User: The target here is a Rap1a immunity protein domain-containing protein from an unclassified Brevundimonas, and the binder is a nanobody.
Target: MSLIAAFAAGLALSASPSPQTDALSDLKPADRADLQCMTLLTAMVGAEQNETTRLTLTSGITYYLGRLQGRTPDVKWVDRLMAYARTEPTAALEANRTRCAGEMQEMGRVMTAAASGG
Starting nanobody: QVQLQESGGGLVQAGGSLRLSCAASGNTSRIFIMGWYRQAPGKEREFVAGIIAVGTSYADSVKGRFTISRDNAKNTVYLQMNSLKPEDTAVYYCAAKYIIEEGDYWGQGTQVTVSS

This is the structural model for those sequences.
């Protein structure tokens, strides 16, 4: 069996009808970006055993939920997150890690600077 | 790898209640979502209920009648099914989605039969 035939057979087996369409295509770019981070952090907290880290991740989830509800209050964001998470490949969520981490670090810096600078 | 074991299925009269359990064992530290799906004969498997760290979600057909809950100490997810209807008759599957690996993990299923 040629490499092409094996690849085609593999594609047939993996040909899920799952759409390649962006499940978030109806969202404003800022809402899409924040939902992606909220979803990633939710996935990370599920895998985290360290309680301090879990609290940090939960704080980040709440931060993004607050942004989403403040900007677009007519969306039921937890329901939307669940629908997105059920269909989105984990690798697509992971692609947002660096951006989401930077935003979380900036939030932490703002809070620390306020406490220090009094 | 995670193993999922469902229990609690059976035969119940319409209007009755059942509680399904799904115990997860093995490498459970990476589980992102746990939930329940069901499949009636000749139909596609459909979402019933799901749970994540910050909330729950339900199919419209079961809202107000079914409640999903989780006991983290036991790595067990429950589906409390109240006001059961013959239309709820199906094989109920527990499912788990991992954070890093693609694909879902499924239990073997438990039969729920609601007689009229």
């Amino acid at each position: 069996m040629s490499l092409i035939a094996a690849f085609a057979a593999g594609l047939a087996l993996s040909a899920s009808p799952s759409p390649q369409t962006d499940a978030l295509s109806d969202l404003k770019p800022a809402d899409r970006a924040d939902l992606q981070c909220m979803t990633l952090l939710t996935a990370m907290v599920g895998a985290e055993q360290n309680e301090t880290t879990r609290l940090t991740l939960t704080s980040g989830i709440t931060y993004y939920l607050g942004r989403l509800q403040g900007r677009t209050p007519d969306v039921k964001w937890v329901d939307r997150l669940m629908a997105y998470a059920r269909t989105e490949p984990t690798a697509a969520l992971e692609a947002n890690r660096t951006r989401c981490a930077g935003e979380m670090q900036e939030m932490g810096r703002v809070m620390t600077a306020a406490a220090s600078g009094g | 790898q995670v193993q999922l074991q469902e229990s609690g299925g059976g035969l119940v009269q319409a209007g009755g209640s059942l509680r399904l359990s799904c115990a997860a064992s093995g490498n459970t530290s990476r589980i992102f979502i746990m939930g329940w799906y069901r499949q009636a004969p000749g139909k596609e498997r459909e979402f019933v209920a799901g749970i994540i760290a910050v909330g729950t979600s339900y199919a419209d057909s079961v809202k107000g009648r079914f409640t999903i809950s989780r006991d983290n100490a036991k790595n067990t997810v429950y589906l409390q099914m109240n006001s059961l209807k013959p239309e709820d008759t199906a094989v109920y599957y527990c499912a788990a989605k991992y954070i890093i690996e693609e694909g879902d993990y499924w239990g073997q299923g438990t039969q729920v039969t609601v007689s009229s």
What is this target, and where does the nanobody sit on it?

Model: Immunity proteins protect bacteria from toxins, and the sequence shown may be just one domain of this one. The nanobody is modelled against a largely helical surface. Its Phe32 and Ile33 (CDR1) lie against the target's Thr42, Ala43, Met82 and Ala85. In CDR2, Ile52 touches Thr42, Leu81 and Met82, Val54 reaches Ile61, and Ser57 rests on Met82. In CDR3, Ile99 sits against Ala43 and Ala47, and its backbone hydrogen-bonds to Thr90. The framework residue Phe47 covers Arg86. So the site is mostly greasy, with some charge around it. Numbering is sequential along each chain.

Structures and outcomes alike are computed, not measured: the binding labels rest on how the interfaces of predicted structures score. Whether any design really binds is unknown.

User: Start with CDR2. What does the swap of serine 57 to methionine do?

Model: This variant underperforms the template in silico. Ser57 is a small residue resting on the target's Met82. With methionine there, the model no longer settles on a placement it trusts, so the new contacts can't be read. A likely reason is size: the longer side chain may not fit where serine does. The template keeps Ser57.

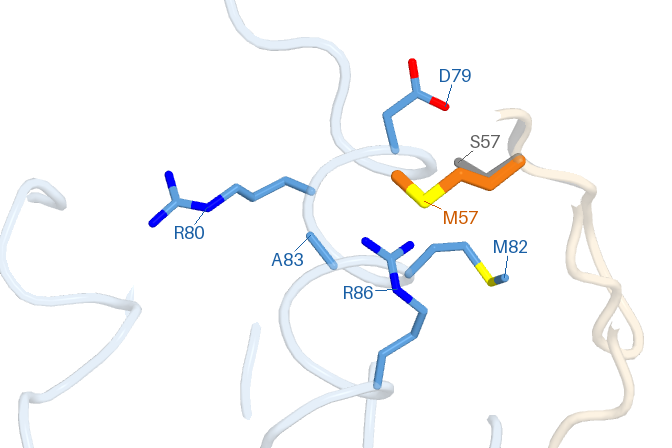
Serine 57 to methionine, laid onto the earlier design's pose, with the old side chain in gray, the new one in orange and target residues including Asp79, Met82 and Arg86 in blue. These views use one predicted model apiece and draw its polar contacts as dashes; some don't hold up in repeat predictions, and the text doesn't count them.

User: And in CDR3, glutamate 102 to tyrosine?

Model: Predicted to be neutral. Glu102 has no steady contact with the target, and neither does Tyr102. Nearby, the binder's Ile99 picks up the target's Ala85 and Pro89, but that brings no predicted gain. A residue that doesn't touch the target may simply have little influence on the interface. The template stays as it was, with Glu102.

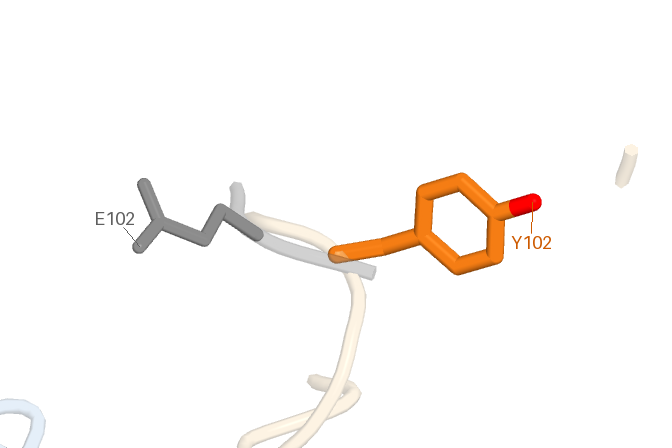
Glutamate 102 to tyrosine, with the old binder laid onto the new pose; no target residue is close enough to be drawn.

User: Next is a pair: isoleucine 33 to leucine in CDR1, with isoleucine 99 to threonine in CDR3.

Model: Together they outperform the template in silico. Leu33 keeps the target's Met82 and Ala85 and adds Arg86. Thr99 still touches Ala43 and Ala47, but the backbone hydrogen bond from position 99 to Thr90 is gone. Elsewhere, the binder's Lys97 gains Ala85 while Phe32 loses Thr42. The wider reach of Leu33 may help, but the swaps came together, so neither can be given the credit. Both enter the template.

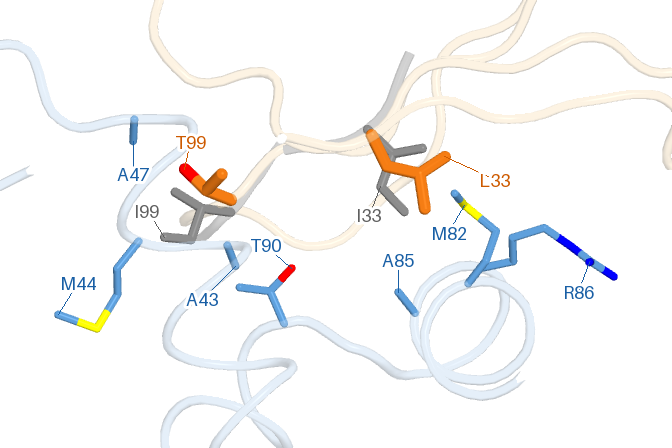
Isoleucine 33 to leucine and isoleucine 99 to threonine, near the target's Ala43, Ala47, Met82, Ala85, Arg86 and Thr90.

User: What about tyrosine 98 to glutamate, also in CDR3?

Model: The modelled interaction gets stronger. Oddly, the direct contact hardly changes: in both versions the backbone of residue 98 hydrogen-bonds to the target's Thr90, and that bond doesn't depend on the side chain. Further off, the binder's Val54 gains Leu81 and Phe32 loses Ala85. These contacts don't really explain the improvement, so it is best taken as an observation. Glu98 joins the template.

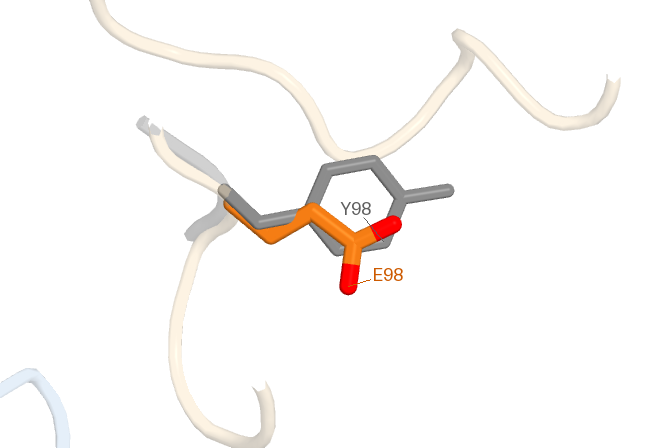
Tyrosine 98 to glutamate; no target residue is close enough to be drawn.

User: Now lysine 97 to leucine, one position earlier.

Model: Predicted to be strongly deleterious. In the template, Lys97 lies against the target's Ala85, and its side chain hydrogen-bonds to the backbone of Glu88. With Leu97, the model gives no placement reliable enough to read. Leucine is greasy but can't form a hydrogen bond through its side chain, which probably matters here. Lys97 stays in the template.

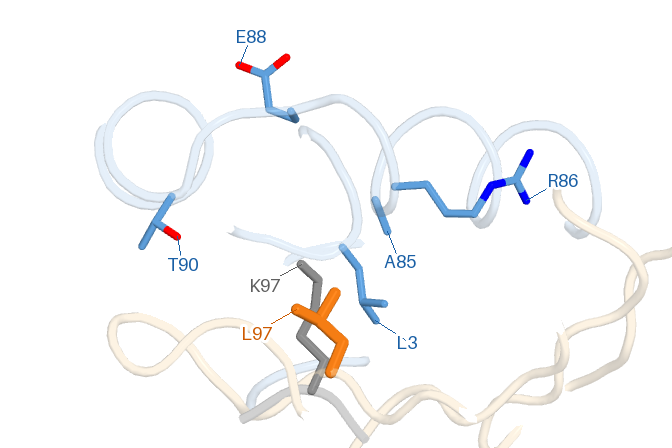
Lysine 97 to leucine, near the target's Ala85, Arg86, Glu88 and Thr90.

User: Position 33 again, then: leucine 33 to valine?

Model: Predicted binding is far weaker. Leu33 touches the target's Met82, Ala85 and Arg86, and the valine variant gives no dependable pose to compare with it. Both side chains are hydrophobic, but valine is smaller and probably fills less of the space between those residues. The template holds on to Leu33.

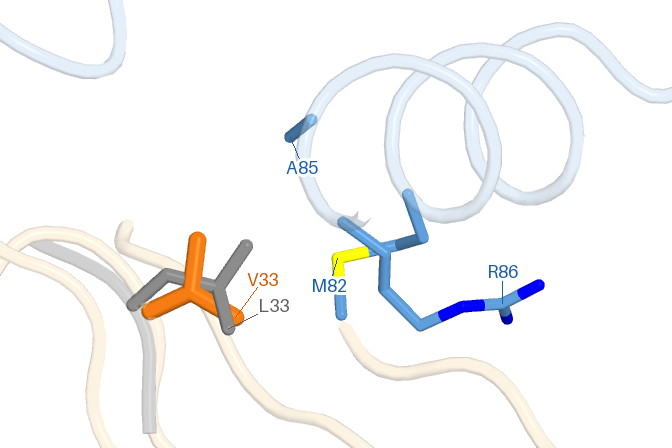
Leucine 33 to valine, near the target's Met82, Ala85 and Arg86.

User: And serine 57 to tyrosine, back in CDR2?

Model: This variant underperforms by a wide margin in silico. In the current template, Ser57 hydrogen-bonds to the target's Asp79 and also touches Asp79 and Met82. Once tyrosine replaces it, the predicted interface becomes too uncertain to interpret. Tyrosine also carries a hydroxyl, so the more probable problem is its bulk, as with methionine. Ser57 remains in the template.

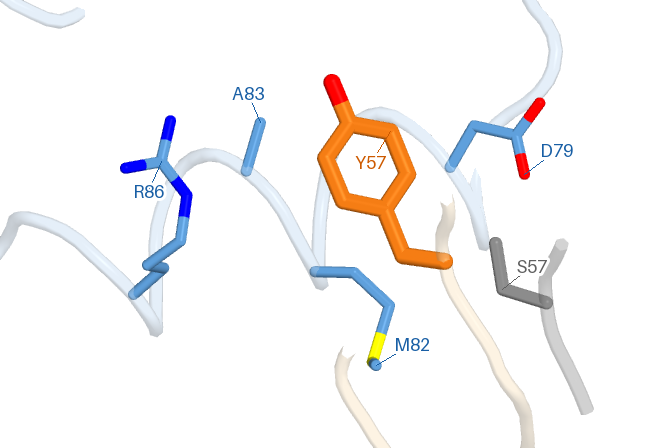
Serine 57 to tyrosine, near the target's Asp79, Met82 and Arg86.

User: Threonine 99 to leucine is next.

Model: It outperforms the template in silico. Thr99 sits against the target's Ala43 and Ala47; Leu99 sits against Ala43 and Met44. Around it, the binder's Phe32 gains Leu93, the side chain of Lys97 hydrogen-bonds to the backbone of Ala85, and the side chain of Glu102 does the same with the backbone of Thr90. Ser57 loses its packing against Asp79 along the way. Leucine's larger hydrophobic side chain probably suits this alanine and methionine surface better than threonine does. As a single swap, it shows leucine favored over threonine here, and Leu99 goes into the template.

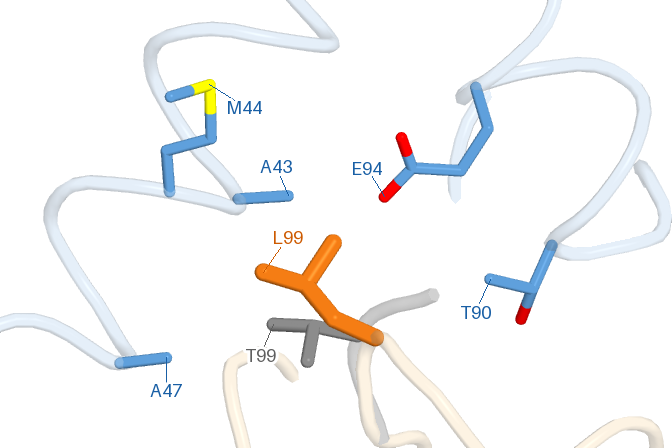
Threonine 99 to leucine, near the target's Ala43, Met44, Ala47, Thr90 and Glu94.

User: How about lysine 97 to methionine?

Model: Predicted to be strongly deleterious. The side chain of Lys97 now hydrogen-bonds to the backbone of both Ala85 and Glu88 on the target. The methionine variant yields no trustworthy pose. Methionine is also a long, flexible side chain, but it is uncharged and can't replace those hydrogen bonds, which fits the result with leucine. The template keeps its lysine.

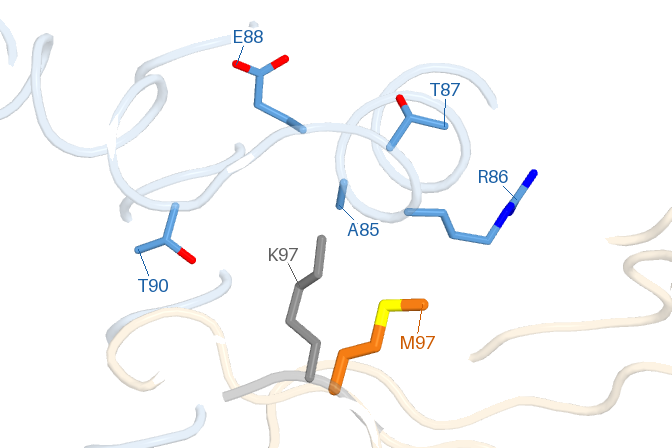
Lysine 97 to methionine, near the target's Ala85, Arg86, Glu88 and Thr90.

User: In CDR1, phenylalanine 32 to valine?

Model: The modelled interaction gets much weaker. Phe32 lies across the target's Ala43 and Leu93, and after the swap the model can't place the interface with any certainty. Valine has no aromatic ring and much less surface, so it probably covers this hydrophobic patch poorly. Phe32 stays.

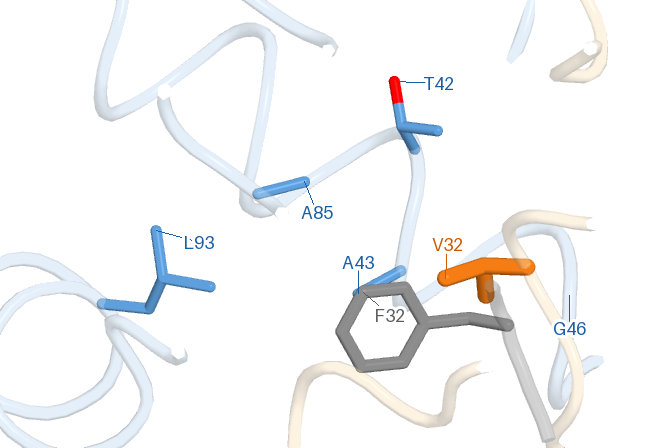
Phenylalanine 32 to valine, near the target's Thr42, Ala43, Gly46, Ala85 and Leu93.

User: Another pair: serine 29 to tyrosine in CDR1 and serine 57 to threonine in CDR2.

Model: Predicted binding is far weaker, though the contacts at both positions look much the same. Tyr29, like Ser29, only grazes the target's Gly46, Ala47 and Gln49. Thr57 keeps the hydrogen bond to Asp79 and the contact with Met82. The visible loss is elsewhere: the binder's Lys63 gives up its salt bridge with Asp79. That alone doesn't clearly account for so large a drop, and the pair can't be separated. The template keeps both serines.

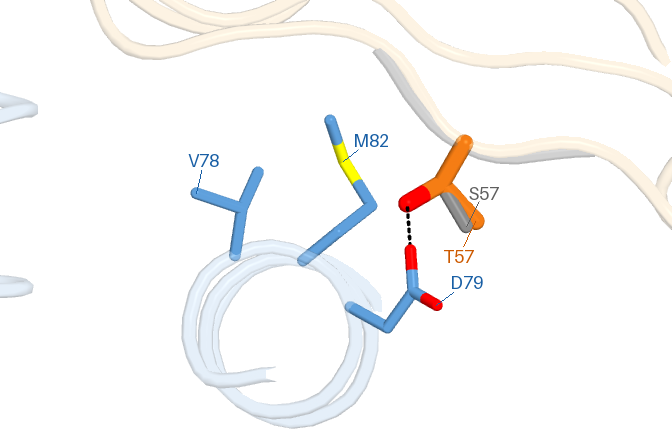
Serine 57 to threonine, from the variant that also carries serine 29 to tyrosine, with the old binder laid onto the new pose near the target's Val78, Asp79 and Met82.

User: Leucine 33 to alanine?

Model: It underperforms by a wide margin in silico. Leu33 still has the target's Met82, Ala85 and Arg86 around it, and the alanine variant leaves no clear interface to read. Alanine is smaller even than valine, so lost hydrophobic contact is again the plausible cause. Leu33 stays in the template.

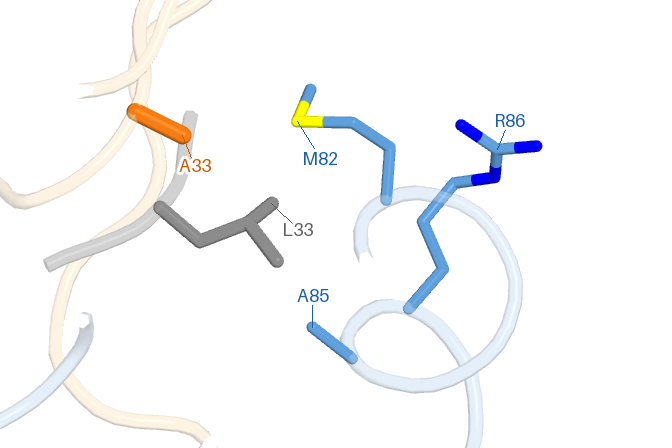
Leucine 33 to alanine, near the target's Met82, Ala85 and Arg86.

User: And leucine 33 to glutamine, which is closer in size?

Model: Also predicted to be strongly deleterious. Glutamine replaces the leucine that touches Met82, Ala85 and Arg86, and the model again fails to settle on a pose. Since glutamine isn't a small residue, polarity is the likelier trouble: an amide is a poor match for the greasy part of this pocket. The template is unchanged.

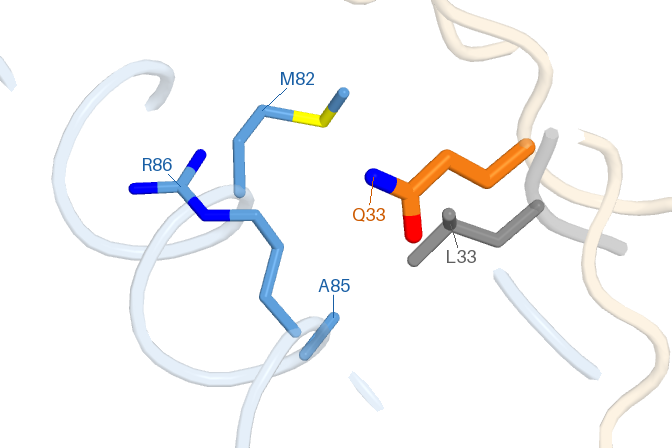
Leucine 33 to glutamine, near the target's Met82, Ala85 and Arg86.

User: Isoleucine 100 to asparagine, in CDR3?

Model: Predicted to be beneficial. Ile100 makes only a glancing contact with the target's Thr90; Asn100 grazes Thr90 and Glu94. The binder's Phe32 gains Gly46 and Thr90, and Lys97 gains Arg86. There are losses too: the backbone hydrogen bond from Glu98 to Thr90, and Glu102's side-chain hydrogen bond to the backbone of Thr90 along with its packing there. A polar side chain may simply be more at home than isoleucine beside a charged glutamate. Asn100 is carried forward.

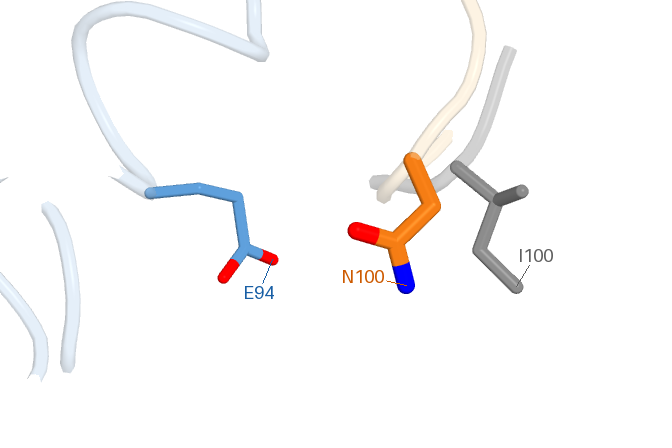
Isoleucine 100 to asparagine, near the target's Glu94.

User: Then valine 54 to serine, in CDR2?

Model: This variant underperforms the template in silico. Val54 nestles among the target's Thr42, Ile61, Val78 and Leu81. Ser54 has only light contact with Thr42, Val78 and Leu81, and loses Ile61. Serine is smaller and more polar, a poor exchange in a mostly hydrophobic spot. Val54 stays.

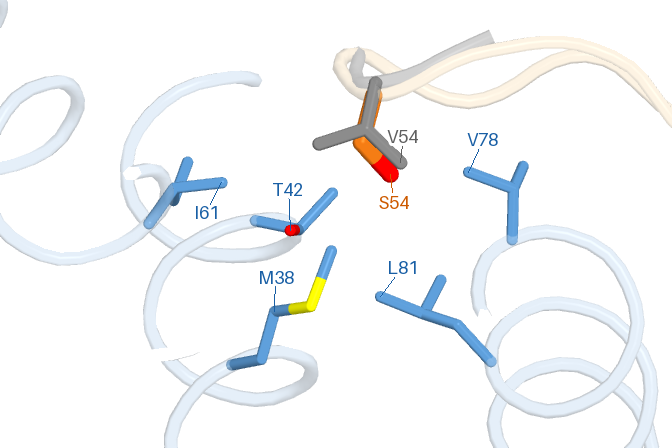
Valine 54 to serine, near the target's Met38, Thr42, Ile61, Val78 and Leu81.

User: What of threonine 56 to isoleucine together with glutamate 101 to glycine?

Model: The pair is predicted to be neutral. Thr56 grazes the target's Val78, Asp79 and Met82; Ile56 grazes only the first two. The backbone of Glu101 hydrogen-bonds to Thr90, a bond Gly101 lacks, but the backbone of Glu98 now makes one to the same residue. Phe32 loses Thr90, Val54 loses Val78, and Lys63 loses its salt bridge with Asp79. The replacement bond may offset some of this, though the separate effects stay hidden. Neither swap is adopted.

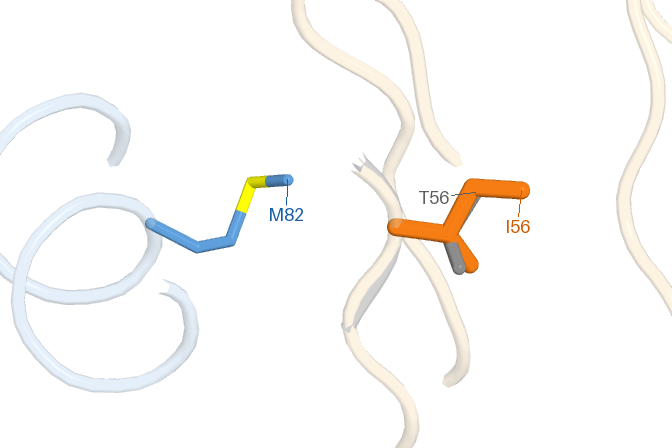
Threonine 56 to isoleucine, from the variant that also carries glutamate 101 to glycine, near the target's Met82.

User: And arginine 30 to glutamate combined with valine 54 to serine?

Model: Predicted binding is weaker. Residue 30 only brushes the target's Ala47, before and after. Ser54 keeps Thr42 but loses Ile61, Val78 and Leu81. Glu102 gains Pro89 and a side-chain hydrogen bond to the backbone of Thr90, while Phe32 loses Gly46. The lost hydrophobic contact at 54 probably contributes, since that swap is also predicted to be worse alone; the share due to Glu30 is unknown. The template keeps Arg30 and Val54.

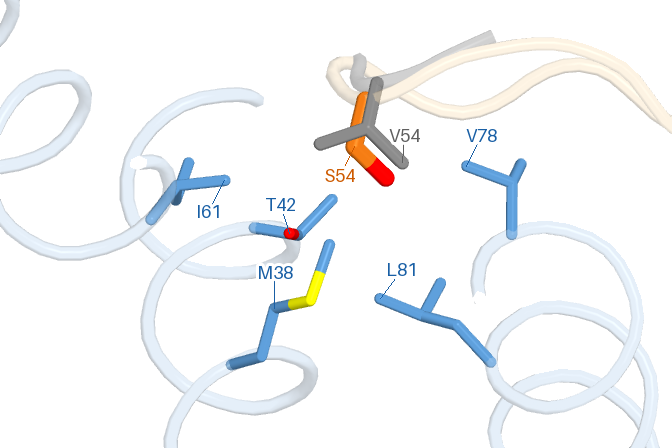
Valine 54 to serine, from the variant that also carries arginine 30 to glutamate, near the target's Met38, Thr42, Ile61, Val78 and Leu81.

User: Which design stands as the overall best, and how does it compare with the start?

Model: It is the template with Leu33, Glu98, Leu99 and Asn100, and it is predicted to be far better than the starting nanobody.
Best design: QVQLQESGGGLVQAGGSLRLSCAASGNTSRIFLMGWYRQAPGKEREFVAGIIAVGTSYADSVKGRFTISRDNAKNTVYLQMNSLKPEDTAVYYCAAKELNEEGDYWGQGTQVTVSS

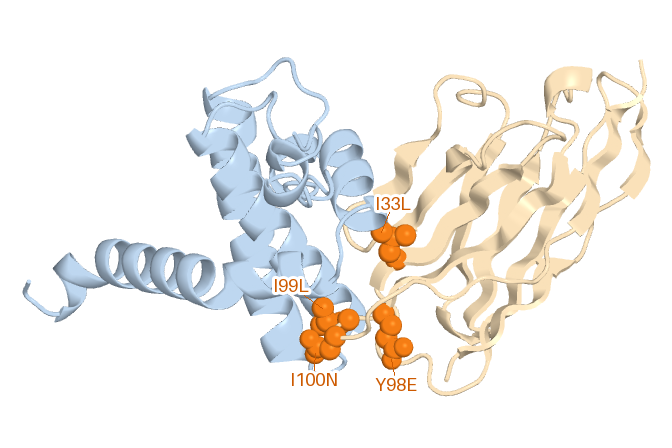
The whole final complex, with the target in pale blue, the binder in pale orange and the side chains that differ from the start as orange spheres.

User: So what does this target want from a binder?

Model: The predictions favor a hydrophobic core with a few well-placed polar contacts. Position 33 wants leucine against Met82, Ala85 and Arg86; valine, alanine and glutamine all fare far worse, though the starting isoleucine was never compared with leucine alone. Position 32 favors phenylalanine over valine, against Ala43, Gly46, Thr90 and Leu93. Position 54 favors valine over serine, among Thr42, Ile61, Val78 and Leu81. At 99, leucine beats threonine against Ala43, Met44 and Ala47.

Position 97 needs lysine, whose side chain hydrogen-bonds to the backbone of Glu88; leucine and methionine both fail badly in the model. Position 57 favors small serine, which hydrogen-bonds to Asp79. Methionine and tyrosine are worse there, while threonine was tried only alongside another swap. At 100, polar asparagine is preferred to isoleucine near Glu94, and at 98 glutamate is preferred to tyrosine, for reasons the contacts don't show.

What to avoid, then, is trimming the hydrophobic side chains at 32, 33 and 54, putting a polar one at 33, replacing Lys97 with a greasy residue, or crowding position 57.